# Mutating a minibinder against a glutathione S-transferase-like protein

The target is a glutathione S-transferase-like protein from Sphingomonadaceae.

Target sequence: MIEAFRPVLYLKSTCPHCLKLRIFLLEAGLLERFDQRIFTQGDDAEAAIRADLAAHFDKVTFPAVQYEPGRFMKDSDAIIAHYAAVAGVDVEGLPIFAAYAQGVLPKYMETRRELTALKQDA

Starting binder sequence: NRARRRRIERYKKILKLLKSFWKKDQKEFKSELPEDLVEELSEIMEKIKELVKKFIEEVKKEAE

Modelled complex:
């Protein structure tokens, strides 16, 4: 018998773009098809997750996915576009995803950048 | 029906995810940062959670 490959998500728990991808996959009913490797900054899983991605990318960023054996992609919008196409998902039919990605995420990222800048100026 | 219950369960998982995300995210920024910016992030996260709760209720009403 031949086992189907289960794609592997690489996620940082505090990353808002990782949240965007996870909301998409949950609302589309796709998340259960994935194995997930998730870390919080400083936990025991971080080093191994980063090392695995460093073998495939010049710069490690999150989210990333291993979508086939030996094949990786990153960038949350690219991953969403890929799985929306493969699964025949109408992204405009996902109201929670749209509200987060278009309505809330830009403001959240703006505010987050301000907080980070204030920490660096101290 | 089964399809409706699956939709409700997916929205409940999104709600749990939002709660967990914010709990972990604010640990990176607590203590020495301006309270008004931290509060703004809290308000944004609450808006998303309320939207998810609204959709759960709308899916339940579709059964009627």
């Amino acid at each position: 018998m031949i086992e189907a490959f289960r794609p592997v998500l690489y996620l940082k728990s505090t990353c808002p773009h990782c949240l965007k991808l996870r909301i998409f996959l949950l609302e589309a009913g796709l998340l259960e098809r994935f194995d997930q490797r998730i870390f919080t900054q400083g936990d025991d899983a971080e080093a191994a997750i980063r090392a695995d991605l460093a073998a495939h990318f010049d710069k490690v960023t999150f989210p990333a996915v291993q979508y086939e054996p030996g094949r990786f992609m990153k960038d949350s919008d690219a991953i969403i576009a890929h799985y929306a196409a493969v699964a025949g998902v109408d992204v405009e039919g996902l109201p929670i995803f749209a509200a987060y990605a278009q309505g809330v995420l830009p403001k959240y990222m703006e505010t987050r950048r301000e907080l980070t800048a204030l920490k660096q100026d101290a | 029906n089964r399809a409706r219950r699956r939709r409700i369960e997916r929205y409940k998982k999104i709600l749990k995810l939002l709660k967990s995300f914010w709990k972990k995210d604010q640990k990176e920024f607590k203590s020495e940062l301006p309270e008004d910016l931290v509060e703004e992030l809290s308000e944004i996260m609450e808006k998303i959670k309320e939207l998810v709760k609204k959709f759960i209720e709308e899916v339940k009403k579709e059964a009627e």

All structures and effects on binding described here are computed predictions, not measurements.

1. The mutation I14L, in the binder's first helix, reduces predicted binding. Leucine touches the same target residues as isoleucine (I23, L26, E27 and I96), but nearby binder Y11 loses contact with target E27 and I96. The different branching may disturb the surrounding packing, although new contacts form too. The starting design is kept.

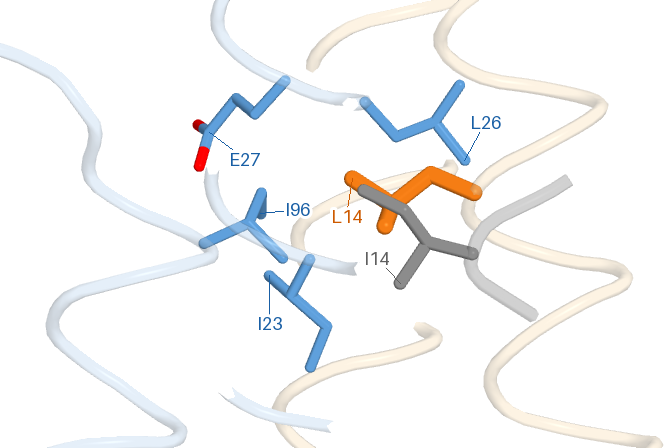
I14L beside target I23, L26, E27 and I96, with the old side chain gray, the new one orange and target residues blue. Throughout, dashed lines are the polar contacts of just the one model drawn; a bond that most other predictions lack is treated as absent in the text.

2. Combining R10T, I14L and L18Y in the first helix gives a large predicted loss. Binder R10 lay against target L26 and G29, whereas threonine only grazes L26 and E27. The tyrosine keeps target L19 and reaches Y100. I14L is already unfavorable alone, and the further loss cannot be divided between the other two mutations.

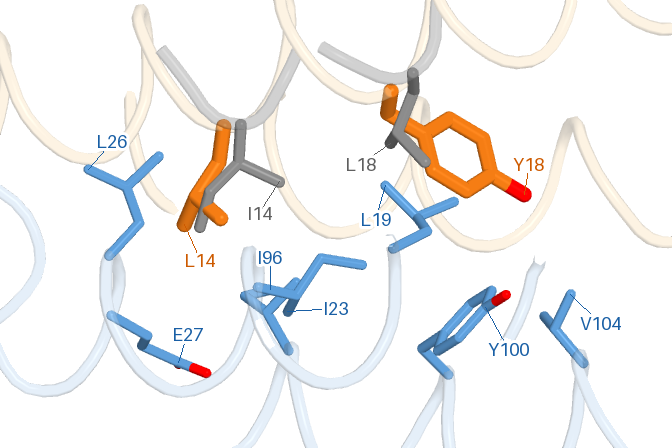
I14L and L18Y with target L19, I23, L26, I96 and Y100.

3. M45L, in the second helix, is predicted to bind worse. Methionine rests against target Y108, while leucine meets V104 instead. The flexible, unbranched methionine may fit the aromatic ring better, and it stays.

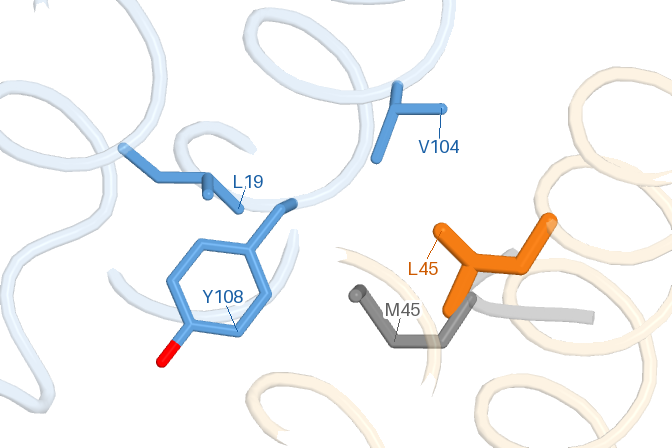
M45L with target L19, V104 and Y108.

4. With E40R, L51F and V52T in the second helix, computed binding goes up. Reversing the charge at binder position 40 exchanges a salt bridge to target K107 for one to E114. Phenylalanine extends the leucine's contact with target I96 to P95 and A99, while threonine only brushes I96. The new charge pair or the wider hydrophobic cover could explain the gain. All three mutations enter the best design so far.

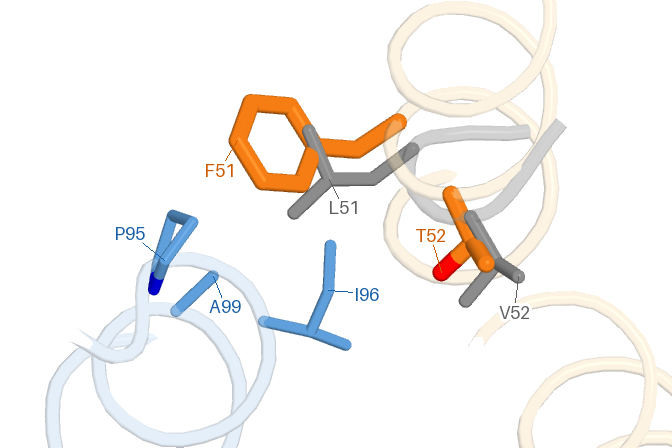
L51F and V52T with target P95, I96 and A99.

5. The mutant carrying I14E and E28R in the first helix and L41M in the second has reduced predicted binding. The binder sits differently on the target: its residue 14 leaves target L26 and E27 to pair with K107, its residue 28 moves from T14 to I96, and its residue 41 moves from Y108 and T111 to Y100 and V104. A charge at a hydrophobic position may disfavor the original arrangement, but no mutation is tested alone.

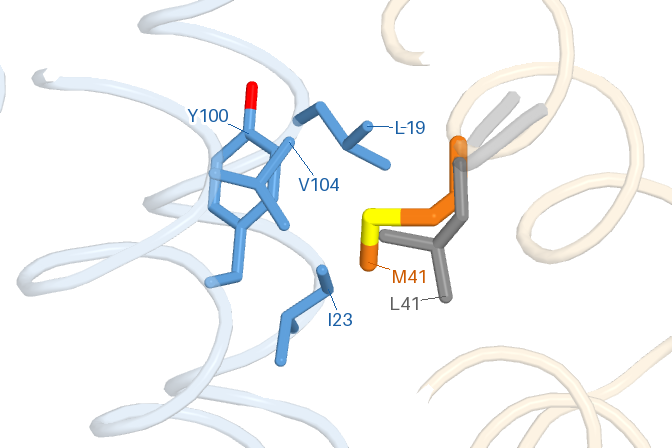
L41M with target L19, I23, Y100 and V104, the old binder superimposed on the new pose.

6. L33F, in the loop between the binder's helices, leaves predicted binding essentially unchanged. Leucine has no consistent partner here, whereas phenylalanine reaches target L115 and K119. Binder F29 and P34 lose their hold on L115, so the ring may simply replace existing packing. The mutation is not kept.

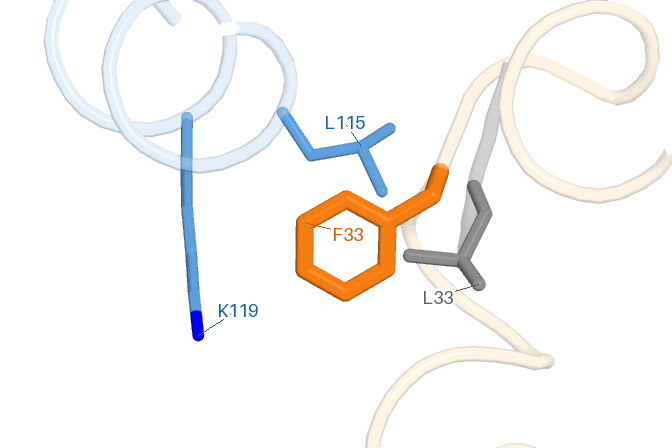
L33F with target L115 and K119.

7. Together, F21I in the first helix, L33W in the loop and R40Y in the second helix send computed binding sharply down. Binder F21 covered target T14, C15, P16, L19 and Y108, of which isoleucine retains only L19. The binder shifts, bringing the tryptophan to target T14, P16, V104 and Y108. The salt bridge to target E114 disappears, as do the polar links from binder D25 to target Y108 and R112. Any of these changes could contribute.

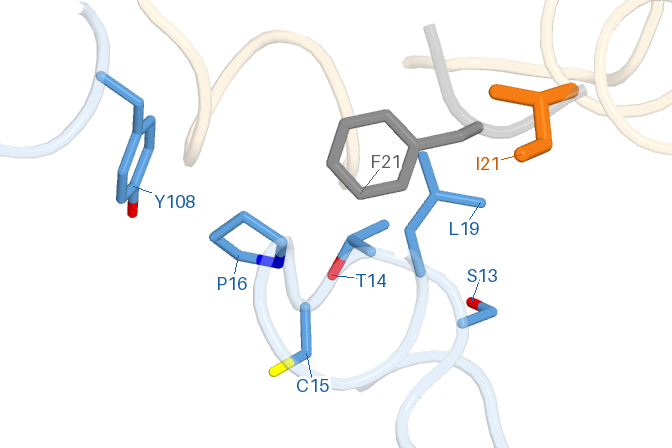
F21I with target T14, C15, P16, L19 and Y108.

8. F55L, late in the second helix, brings a predicted gain. Leucine touches target P95 and I96 just as phenylalanine did, while binder I48 gains contact with target Y100 and binder T52 with I96. The smaller side chain may let the helix settle more closely onto this hydrophobic surface. The mutant becomes the best design so far.

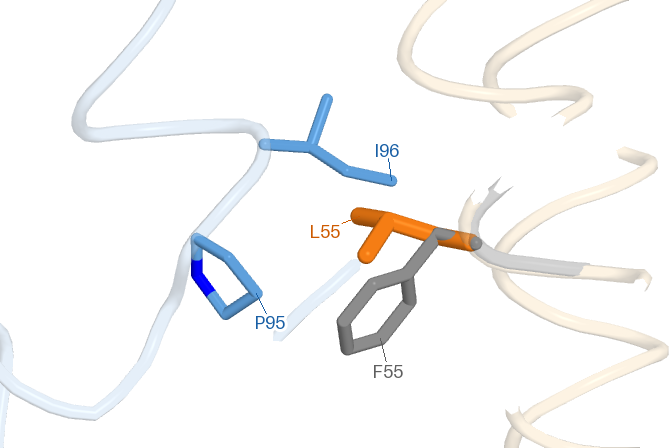
F55L with target P95 and I96.

9. F29K in the first helix, L33F in the loop and K47E in the second helix together improve predicted binding. Binder K47 had no stable partner, but glutamate forms a salt bridge with target K107. The loop phenylalanine adds target K119 to the existing L115 contact. Binder K29 gives up the old ring's packing against target R112 and L115 and puts a positive charge near R112, which looks unfavorable. Since L33F alone made little difference earlier, the salt bridge is a plausible but unproven cause. All three are carried forward.

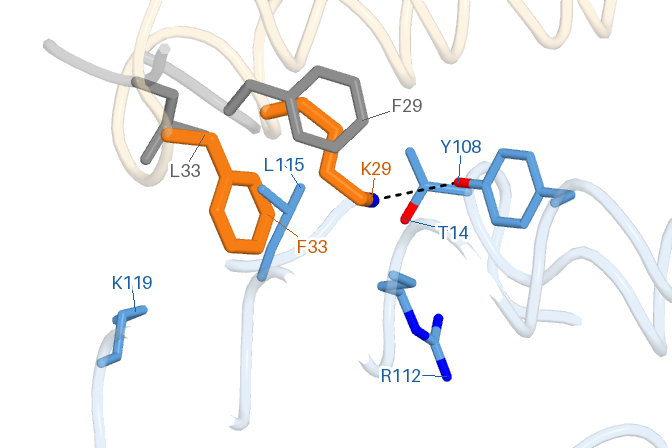
F29K and L33F with target Y108, R112, L115 and K119.

10. After L18V in the first helix, computed binding stays about level. The shorter valine loses the leucine's contact with target L19 and only skims I23, while binder I14 gains contact with I23. The position seems to tolerate a smaller hydrophobic residue, but leucine is retained.

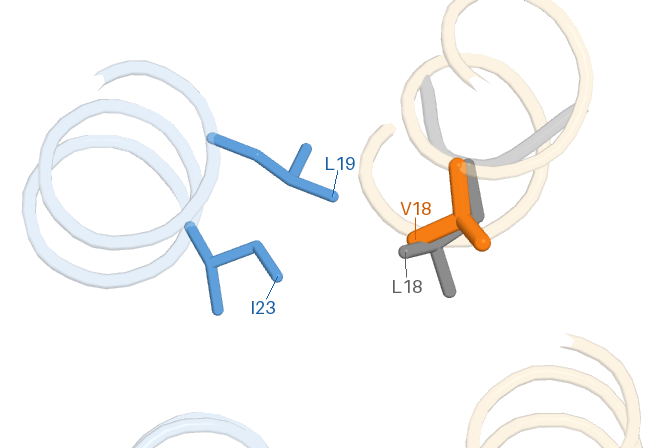
L18V with target L19 and I23.

11. R40I, in the second helix, is predicted to bind far worse. Arginine lies along target T111 and pairs with E114, whereas isoleucine finds no lasting contact. This single mutation suggests that the arginine's reach and charge matter, since a short, nonpolar side chain supplies neither.

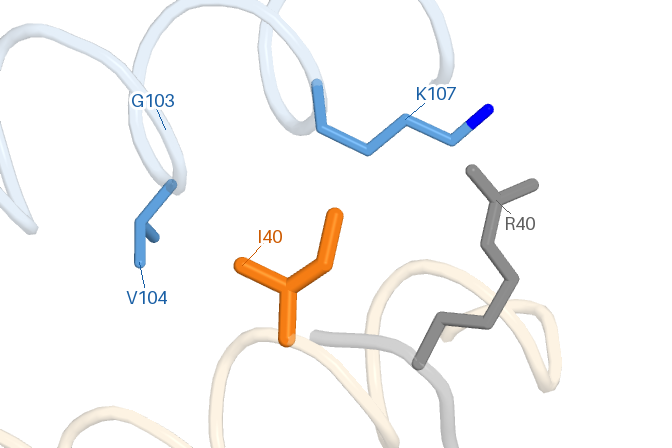
R40I with target G103, V104 and K107, the old binder superimposed on the new pose.

12. F21L, in the first helix, produces a large predicted loss. Phenylalanine spans the target's S13, T14 and C15 loop and the adjoining helical residues P16 and L19. Leucine touches only S13. Hydrophobic character alone appears insufficient here, and the broad ring probably provides the fit.

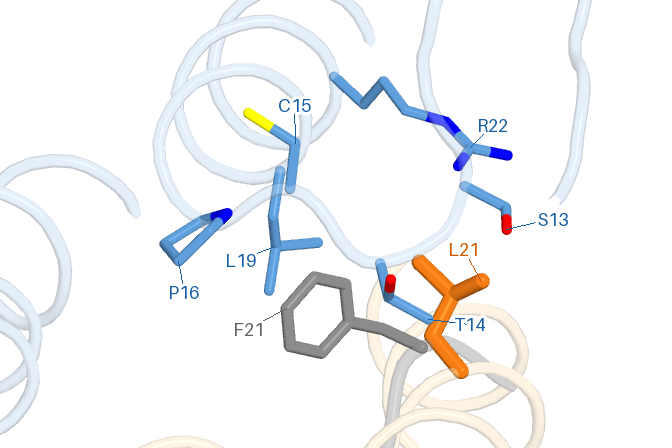
F21L with target S13, T14, C15, P16 and L19.

13. With Y11R and E28Q in the first helix and F33L in the loop, predicted binding is greatly reduced. Arginine keeps the tyrosine's contact with target I96 but loses E27, despite their opposite charges. Glutamine still hydrogen-bonds to target T14, and leucine keeps L115 but loses K119. Binder R10 also loses its hydrogen bond to the backbone of target E27. Leucine and phenylalanine were about equivalent at position 33 earlier, which points tentatively to the other two mutations.

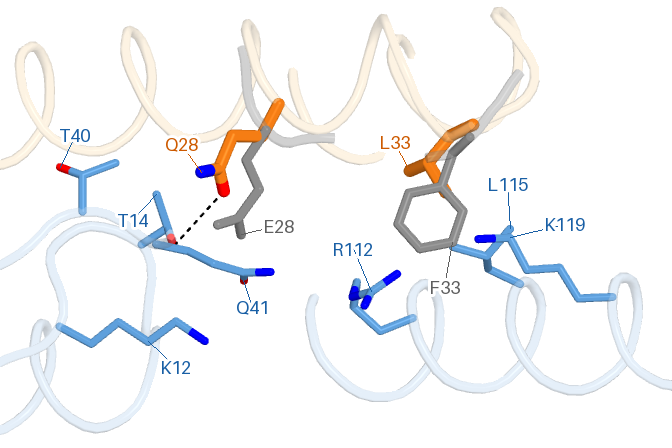
E28Q and F33L with target T14, R112, L115 and K119.

14. K24Y and E28Q in the first helix, joined by E47A in the second, lower computed binding. Tyrosine settles against target T14 and T40, which lysine only brushed. However, glutamine here loses the hydrogen bond to target T14, and alanine cannot pair with K107. The lost polar interactions may outweigh the added packing.

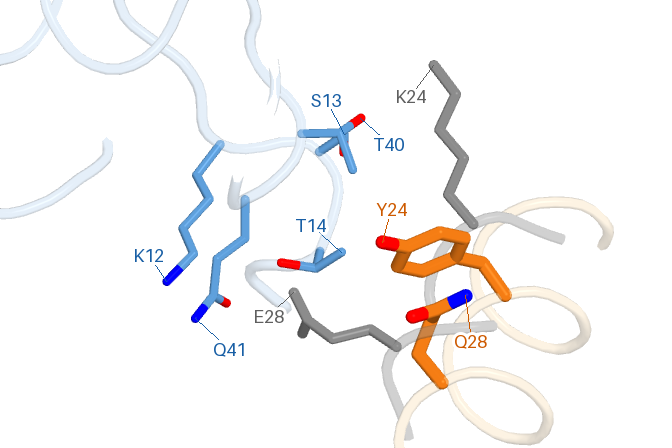
K24Y and E28Q with target S13, T14 and T40.

15. The first-helix mutant with K16A, L18A and F21T is predicted to bind worse. Binder position 16 makes no regular contact before or after. Alanine at position 18 loses target L19, and threonine keeps L19 but none of the ring's contacts from S13 to P16. Thinner packing is a likely cause, though the contacts do not explain why the loss is milder than with F21L alone.

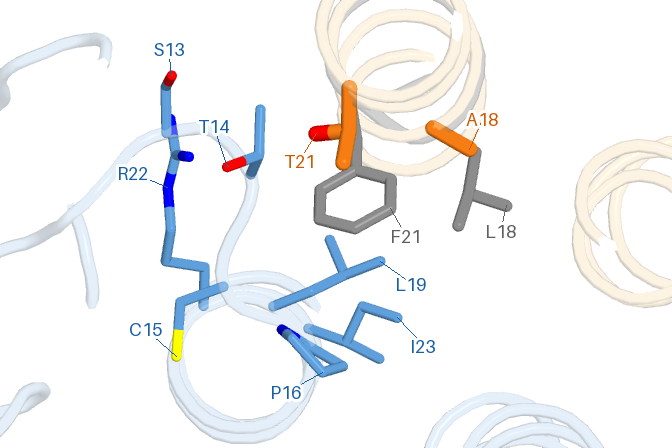
F21T and L18A with target S13, T14, C15, P16, L19 and I23.

16. L37E, at the start of the second helix, makes no appreciable difference to predicted binding. Glutamate touches target L115 as leucine did, presumably through the nonpolar part of its side chain, and forms no salt bridge. The position appears to tolerate a charge, but the mutation is not adopted.

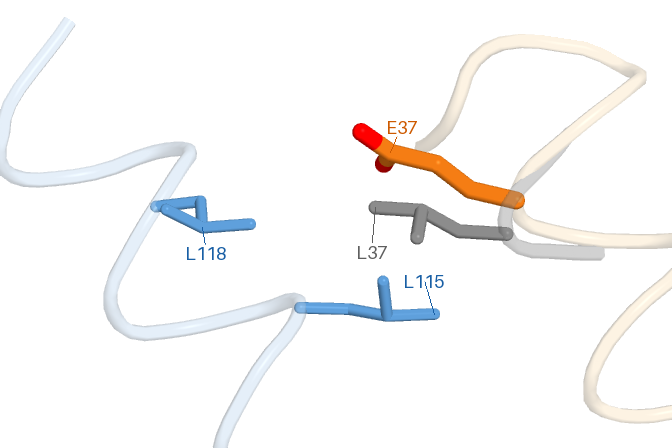
L37E with target L115 and L118.

The best design overall is mutant 9, which carries F29K, L33F, E40R, K47E, L51F, V52T and F55L. It is predicted to bind far better than the starting design, and its interface is modelled with confidence.

Final binder sequence: NRARRRRIERYKKILKLLKSFWKKDQKEKKSEFPEDLVERLSEIMEEIKEFTKKLIEEVKKEAE

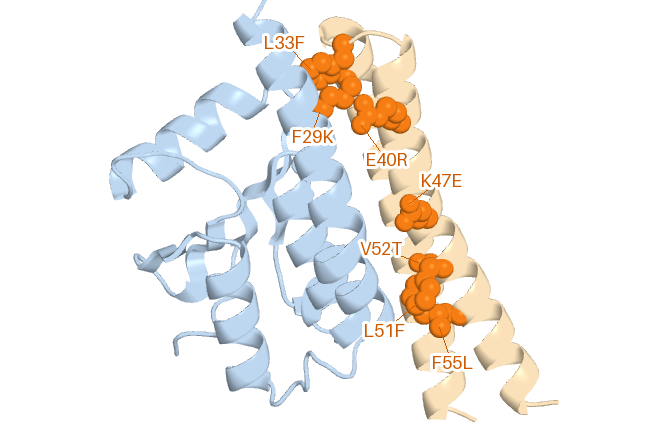
The final complex, with the target pale blue, the binder pale orange and the side chains that differ from the start as orange spheres.

Against this target, the predictions favor two helices that cover its hydrophobic surface and pair with nearby charges. The clearest preferences in the binder are phenylalanine at 21, spread over target S13 to P16 and L19, and arginine at 40, reaching target E114. Single mutations also favor isoleucine over leucine at 14, near target L26 and I96, methionine over leucine at 45, and leucine over phenylalanine at 55, against target P95 and I96.

Combined mutations give less certain support to binder F51 on the target's P95, I96 and A99 patch, binder E47 opposite K107, binder E28 bonded to T14, and binder R10 and Y11 beside E27. Binder L41, I44 and I48 supply further hydrophobic packing along target Y100, V104 and Y108, though their individual roles are untested. Binder positions 18, 33 and 37 tolerate the single substitutions tried.

The predictions argue against shrinking the ring at binder position 21, replacing the arginine at 40 with an uncharged residue and, more tentatively, placing a charge at 14. Extra contact at a mutated residue does not ensure a predicted gain, because its neighbors may lose theirs.